# Substitutions in a nanobody designed against an ASCH domain-containing protein

Target, an ASCH domain-containing protein: MKALTVQQPWAWAIFHGKRVENRTQLWSYRGPLAIHAGARWSDRGEDSFLVRSAFREHNRWWDGRTTLPRDPFEMGAIIGVVDLVDVHPDGKRCCPPWGESGYVEHGGRERRRITHLVLENPRALAEPIPCKGALGLWNVPTDIVETINAAVIP

Starting nanobody, numbered sequentially along the chain: EVQLVESGGGVVQPGGSLRLSCAASGFTFSIFRMYWYRQAAGIERELIAYISSSGRTFYVDSVKGRFTISRDNSENTMYLQMNSLRAEDTGLYYCARARTQVLPPFGPNEDYFHWGQGTLVTVSS

Predicted complex (target, then binder):
């Protein structure tokens, strides 16, 4: 089983309506994808109208007038599984609202076209599994795969 | 069979304190995240706090700083210490556990948890 590390709050959003993850790689892998919430927070995600709207909808105790509270977001853990069903480059804003358009710049001069990872069938774990992440698509350790499968295949 | 039994509710004046307990049986308590919800008359149950299997806690803003969730895995019991109680804290208090280790993507929480029977907390002068 492959995993992808995603910064919070974007990782949470994948289980609350975010059907597209934005990257710059064109991976060939399709199938089950574990979503690992990384150790780092995304300030851009915190300010996202889409994330804030989803969070308010699912967390009625929050009035929406403050910065996004960080406490409810799991960090450094696998939080669920999705199905990675497609990977394609952005084409004329093809995946609204979560698919972003254009290019991402690295180091001021290099830019890479945004790719859309199309995600389906989100299955959030009731108890996230603490583990270390890695860059790109990485292999879930065998013992953690067994734990995930026991939870998602009753 | 999964059983969750709340206790410790009662009548208290504003500013008072209560300690709720949730006795769990029929499952491996130490590996499950546990939740406290409350329900005021005529509204849906609302989350107030949870505690992970490792002891990480979360509180909604309305109770943060006044309520403390804890667990004793050796006694299969979760607690809620409620201080500085207010009239708006009045309601039925439920402990809960997810029915499966996968949360469903849609729908209301009532179908997705095992619930206790509730313990009534009344804050009035």

All structures and effects on binding were computed rather than measured, and may not hold in an experiment.

## The CDR3 loop and its neighbours

Trial 1 introduced T100E, Q101K and F106G into CDR3, and computed binding went up. Like the glutamine before it, binder Lys101 formed a hydrogen bond between its backbone and that of target Ala126 and rested against target Ala151. Binder position 100 only grazed target Ala126 with either side chain. The visible difference lay at binder position 106, where phenylalanine had made no lasting contact and glycine formed a backbone hydrogen bond to target His58. Glycine's flexibility may have let the loop approach the target, although the three effects were not separated. All three substitutions were carried forward.

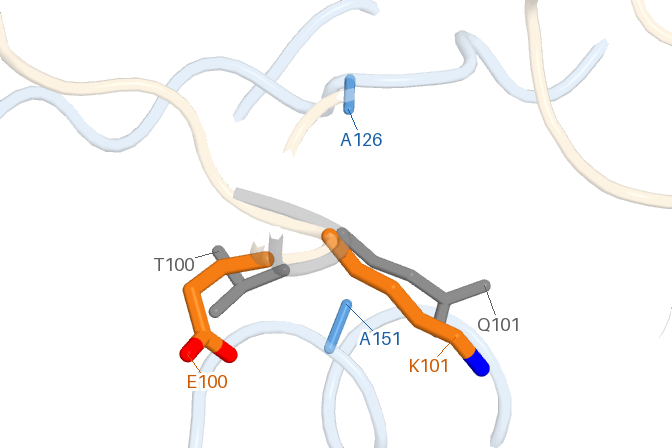
Q101K and T100E beside target Ala126 and Ala151, with old side chains in gray, new ones in orange and target residues in blue. Here and below, any dashes link polar atoms that lie close in one sampled model; the text counts only contacts that most of the models share.

Trial 2 combined I31D in CDR1 with K101T, L103S and G106F in CDR3, and was predicted to bind far worse than the best design so far. The variant could not be placed reliably on the target, so its contacts were unknown. Binder Lys101 and Leu103 had paired their backbones with those of target Ala126 and Ala124, and the leucine had also leaned on Ala126. Serine offers much less nonpolar surface to support such a pairing, and restoring phenylalanine may have cost the bond to target His58.

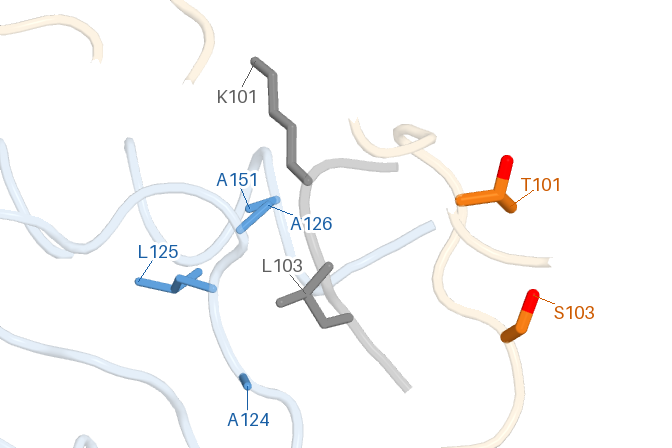
K101T and L103S superimposed on the earlier design's pose, with target Ala124, Leu125, Ala126 and Ala151.

In trial 3, S53D in CDR2 with P105N and G107D in CDR3 sent computed binding sharply down, and no dependable complex emerged. Binder Ser53 had sat against target Glu127 and hydrogen-bonded to it through the backbone, so an aspartate there would probably be repelled. Binder Pro105 and Gly107 had only brushed target Pro122 and His16, respectively, but replacing proline and glycine can also reshape a loop.

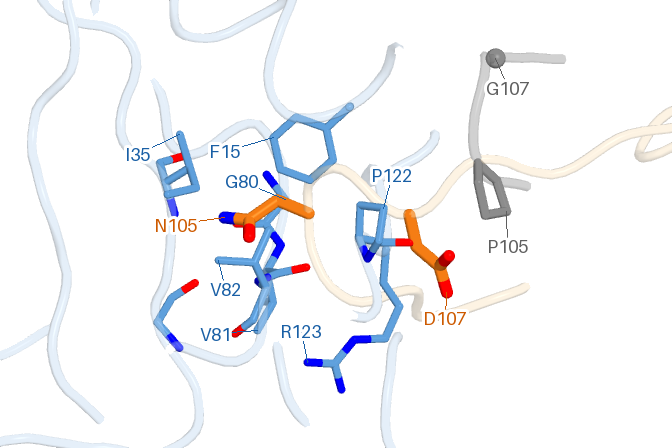
P105N and G107D overlaid on the earlier design's pose, with target residues including Phe15, Pro122 and Arg123.

Trial 4 made F58Y in CDR2 and V102L and G107R in CDR3, which together were predicted to weaken binding greatly. The binding orientation became uncertain. Binder Phe58 had lain against target Trp61, Asp71 and Pro72, and binder Val102 against target Arg123, Ala151 and Val152. An added hydroxyl or a longer aliphatic side chain may have fitted these sites poorly, or the arginine may have crowded the loop.

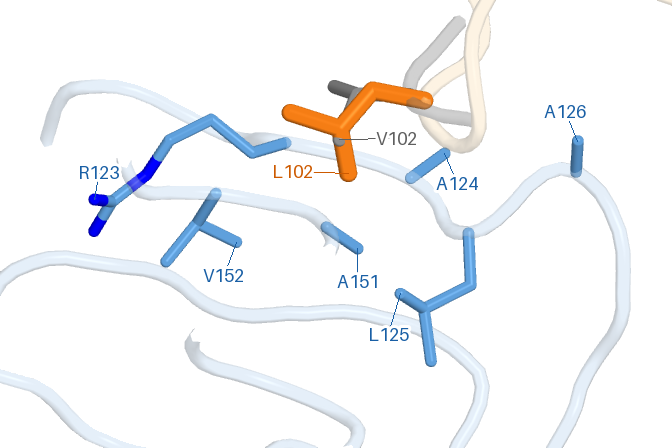
V102L with target Arg123 through Ala126, Ala151 and Val152.

Trial 5 joined R33K in CDR1 to S53K, V102L and P105G, and computed binding fell steeply. Binder Arg33 had formed salt bridges with target Glu74 and Glu127, plus a backbone hydrogen bond to the latter. Lysine keeps the charge but lacks the broad guanidinium group that can engage two carboxylates. That loss was a plausible cause, though with four substitutions and no trustworthy pose it could not be singled out.

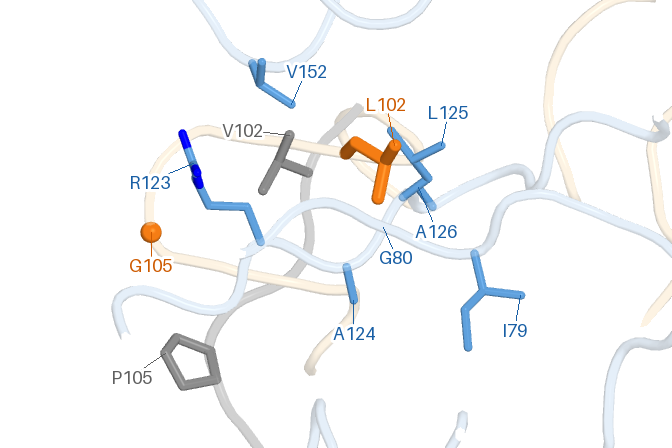
V102L and P105G mapped onto the earlier design's pose, with target residues including Arg123, Ala124 and Val152.

## CDR2 and the surface around target Pro72 and Glu127

Trial 6 made the CDR2 substitutions Y50F and S54T, and was predicted to bind better than the best design so far, which was still that of trial 1. Binder Tyr50 had hydrogen-bonded to the backbone of target Pro72 in the starting design, but by this stage it made only a glancing contact, as did the new phenylalanine. Neither serine nor threonine at binder position 54 engaged the target consistently. The hydroxyl may have become dispensable, but the contacts did not explain the gain. Both substitutions were kept.

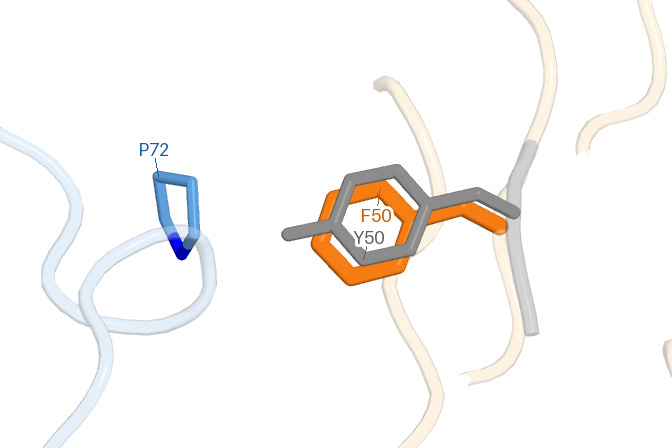
Y50F next to target Pro72.

With F32M in CDR1 and S53Y in CDR2, trial 7 was predicted to bind much worse, and its position on the target was unresolved. Binder Phe32 had only skimmed target Glu127, whereas binder Ser53 had fitted closely against it. A tyrosine ring may have been too large for the space that serine occupied.

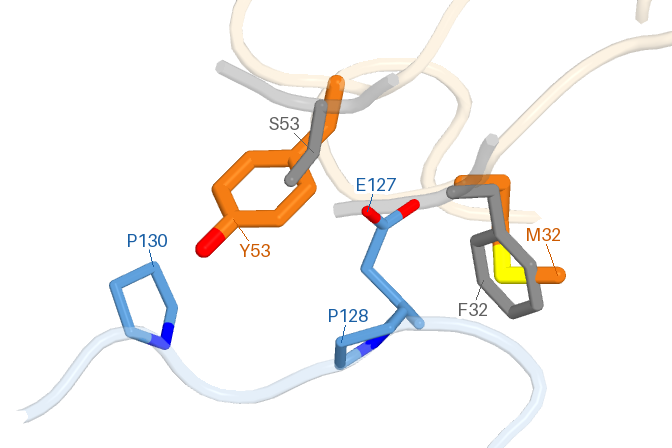
S53Y and F32M with target Glu127, Pro128 and Pro130.

Trial 8 paired R56A with F58L in CDR2, and computed binding dropped by a large margin. No reliable pose remained. Binder Arg56 had supplied a salt bridge to target Glu74 and a hydrogen bond to the backbone of target Asp71, neither of which an alanine side chain can make. Leucine also removed the flat ring that had met target Trp61 and Pro72, so this patch probably lost polar and nonpolar support together.

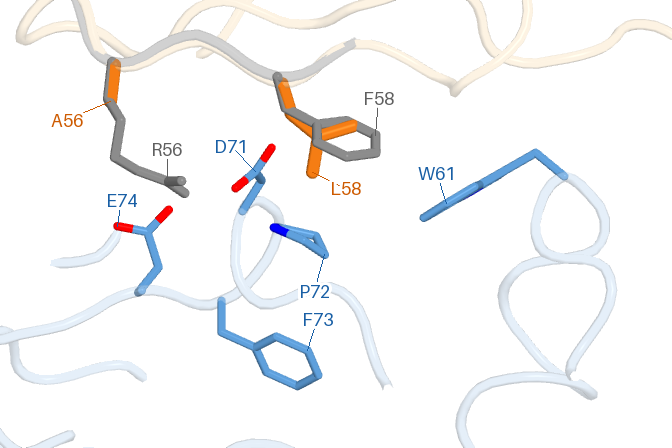
F58L and R56A superimposed on the earlier design's pose, with target Trp61 and Asp71 through Glu74.

## The backbone pairing and the acidic patch

In trial 9, the CDR3 substitutions K101W and L103W were predicted to weaken binding severely, and the variant found no well-defined placement. Both original residues had bonded backbone to backbone with the target, at Ala126 and Ala124. Tryptophan can make the same bonds in principle, but two bulky indole rings may have kept the chains from lining up.

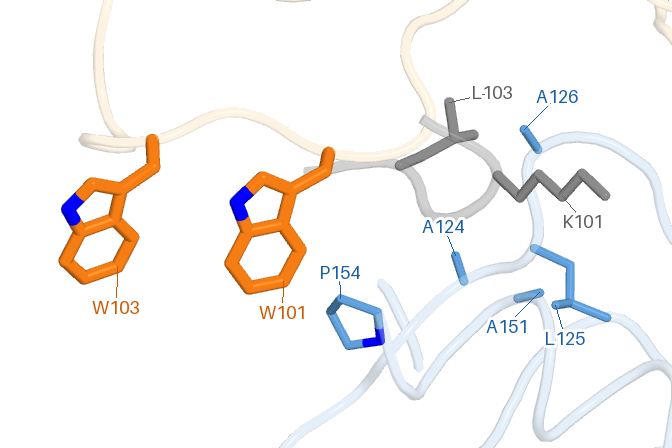
K101W and L103W overlaid on the earlier design's pose, with target residues including Ala124, Ala126 and Ala151.

Trial 10 placed S53G, R56K and F58L in CDR2, and computed binding went far down. The model of the complex was too uncertain to show new contacts. Although chemically modest, each substitution removed something that had been in use: the small side chain beside target Glu127, the guanidinium near target Asp71 and Glu74, and the ring against target Trp61. Preserving charge and hydrophobic character was apparently not enough.

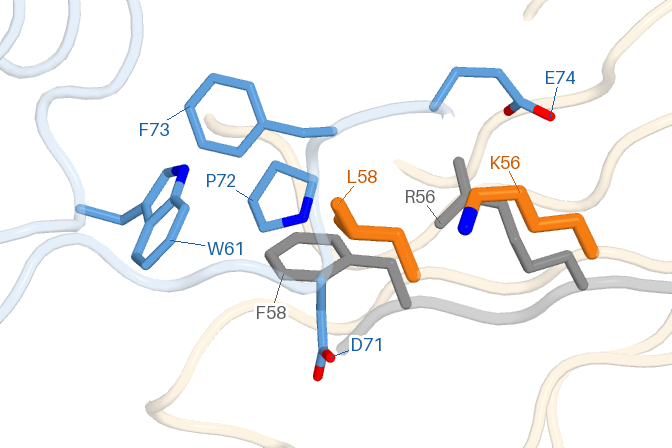
R56K and F58L with target Trp61 and Asp71 through Glu74.

The trial 11 variant carried R33T, F50Y, S53R and F58D and was predicted to bind far worse, with no credible orientation. Threonine could not reproduce the salt bridges from binder Arg33 to target Glu74 and Glu127, and a new arginine at binder position 53 did not rescue the combination. Aspartate at binder position 58 would also have put a negative charge near target Asp71 in place of an aromatic ring.

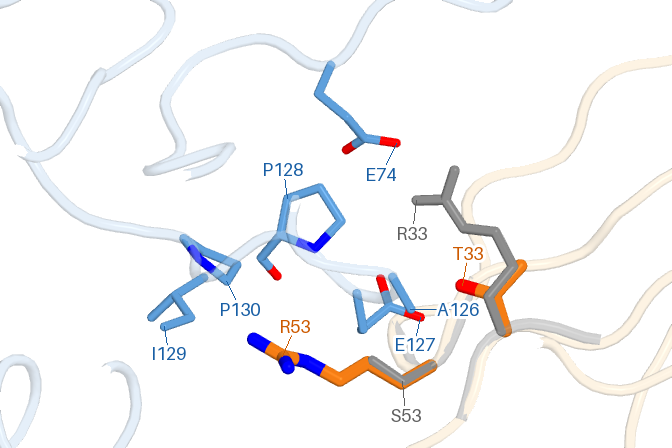
R33T and S53R mapped onto the earlier design's pose, with target residues including Glu74, Glu127 and Pro128.

## CDR3, CDR1 and the rim of the interface

Trial 12 introduced F50Y, G106F and G107F, and computed binding went down substantially. Here the complex could be modelled, and it showed new contacts: binder Tyr50 hydrogen-bonded to the backbone of target Pro72, and binder Phe107 lay against target Glu57 and His58. Binder Gly106, by then only lightly touching target His58, gave way to a phenylalanine with no persistent contact. Added contacts therefore did not guarantee a better prediction, perhaps because the glycines allowed a loop shape that the rings disfavored.

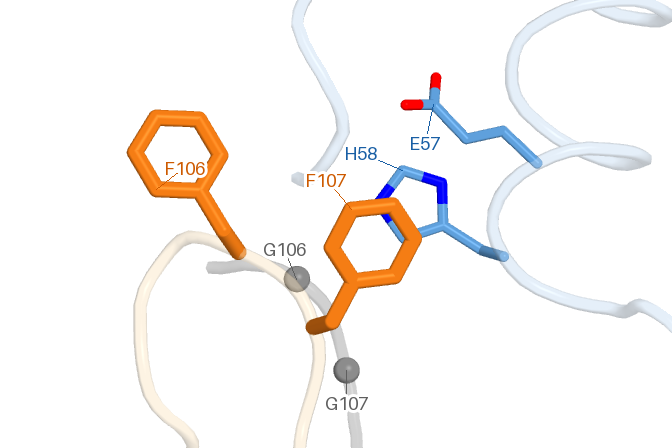
G106F and G107F with target Glu57 and His58.

Trial 13 altered all three loops through I31Y, S52D and L103D, and was predicted to weaken binding markedly. The nanobody could not be positioned with confidence. Binder Ile31 and Ser52 had been at the edge of contact with target Glu127, which an aspartate at position 52 might repel. Replacing binder Leu103 would also have set a carboxylate against nonpolar target Ala126, possibly unsettling the backbone bond to target Ala124.

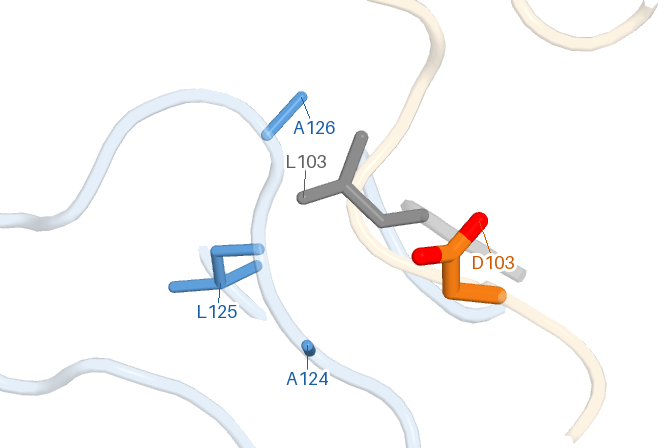
L103D superimposed on the earlier design's pose, with target Ala124, Leu125 and Ala126.

Trial 14 combined I31S in CDR1 with N109S, D111K and Y112D in CDR3, and computed binding rose above that of the trial 6 design. Binder position 31 stayed in marginal contact with target Glu127, and the other three positions had no stable target contact before or after. The contacts thus offered no explanation, though an indirect effect on loop conformation was possible. All four substitutions were retained.

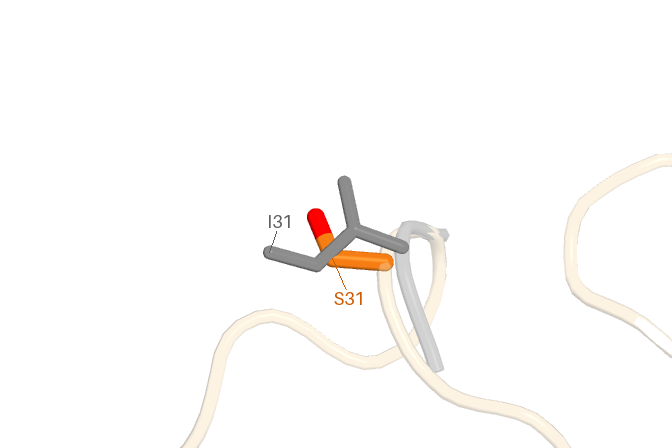
I31S, with no target residue near enough to be drawn.

In trial 15, S31E, F50Y, E100K and S109N gave a variant predicted to bind much worse than the best design so far. Binder positions 31, 50 and 100 kept their faint contacts with target Glu127, Pro72 and Ala126, respectively, and position 109 stayed unengaged. Binder Glu44 even gained a salt bridge to target Arg60. Repulsion between binder Glu31 and target Glu127 may have contributed, but the contacts did not account for so large a loss.

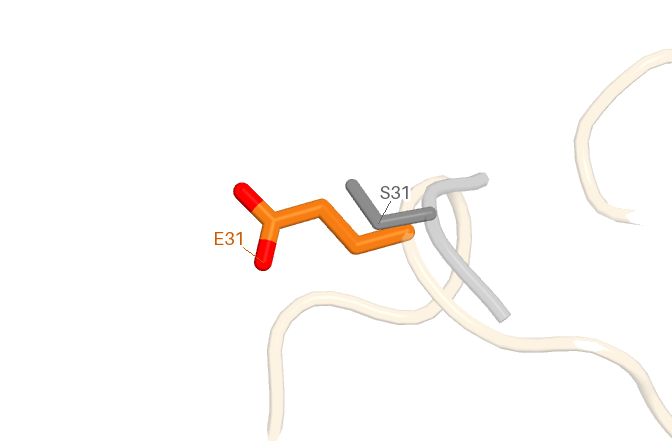
S31E, with no target residue within drawing distance.

## The whole interface

The best design overall came from trial 14 and was predicted to bind far better than the starting nanobody, with a confidently modelled interface. It carried I31S, Y50F, S54T, T100E, Q101K, F106G, N109S, D111K and Y112D.

Final sequence: EVQLVESGGGVVQPGGSLRLSCAASGFTFSSFRMYWYRQAAGIERELIAFISSTGRTFYVDSVKGRFTISRDNSENTMYLQMNSLRAEDTGLYYCARAREKVLPPGGPSEKDFHWGQGTLVTVSS

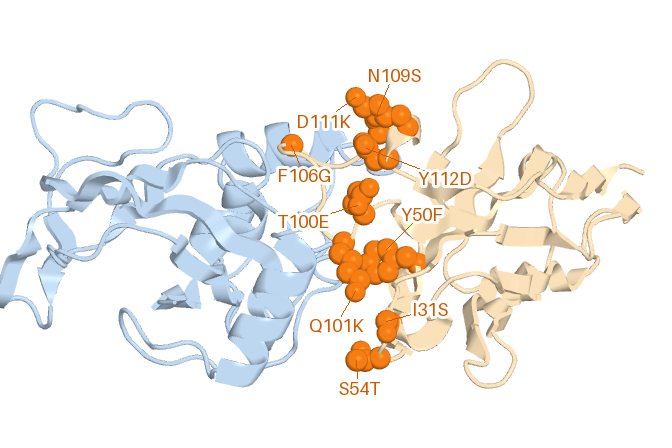
The final complex, with the target in pale blue, the binder in pale orange and side chains that differ from the start as orange spheres.

The predictions favored arginines at binder positions 33 and 56 to meet target Glu74, with Arg33 also reaching target Glu127 and a small serine at binder position 53 beside it. Every variant replacing that serine, whether with Asp, Lys, Tyr, Gly or Arg, fared far worse. Binder Phe58 provided an aromatic face for target Trp61 and Pro72, supported by framework Val60 against target Trp61 and framework Lys64 paired with target Asp71.

In CDR3, the favored arrangement paired the backbones of binder Lys101 and Leu103 with target Ala126 and Ala124. Binder Val102 and Leu103 supplied moderately sized nonpolar side chains, and binder Pro105 rested on target Pro122. Glycines followed at binder positions 106 and 107, the first making backbone hydrogen bonds to target Phe15 and His58 in the final model.

The predictions argued against acidic residues near target Glu127, polar or very bulky replacements for binder Leu103, aromatic rings in place of the two glycines, and even conservative changes to binder Arg33, Arg56, Phe58 or Val102. Because every trial combined substitutions, these preferences were inferred from groups of changes. Each predicted gain left those central side chains intact and adjusted the residues around them.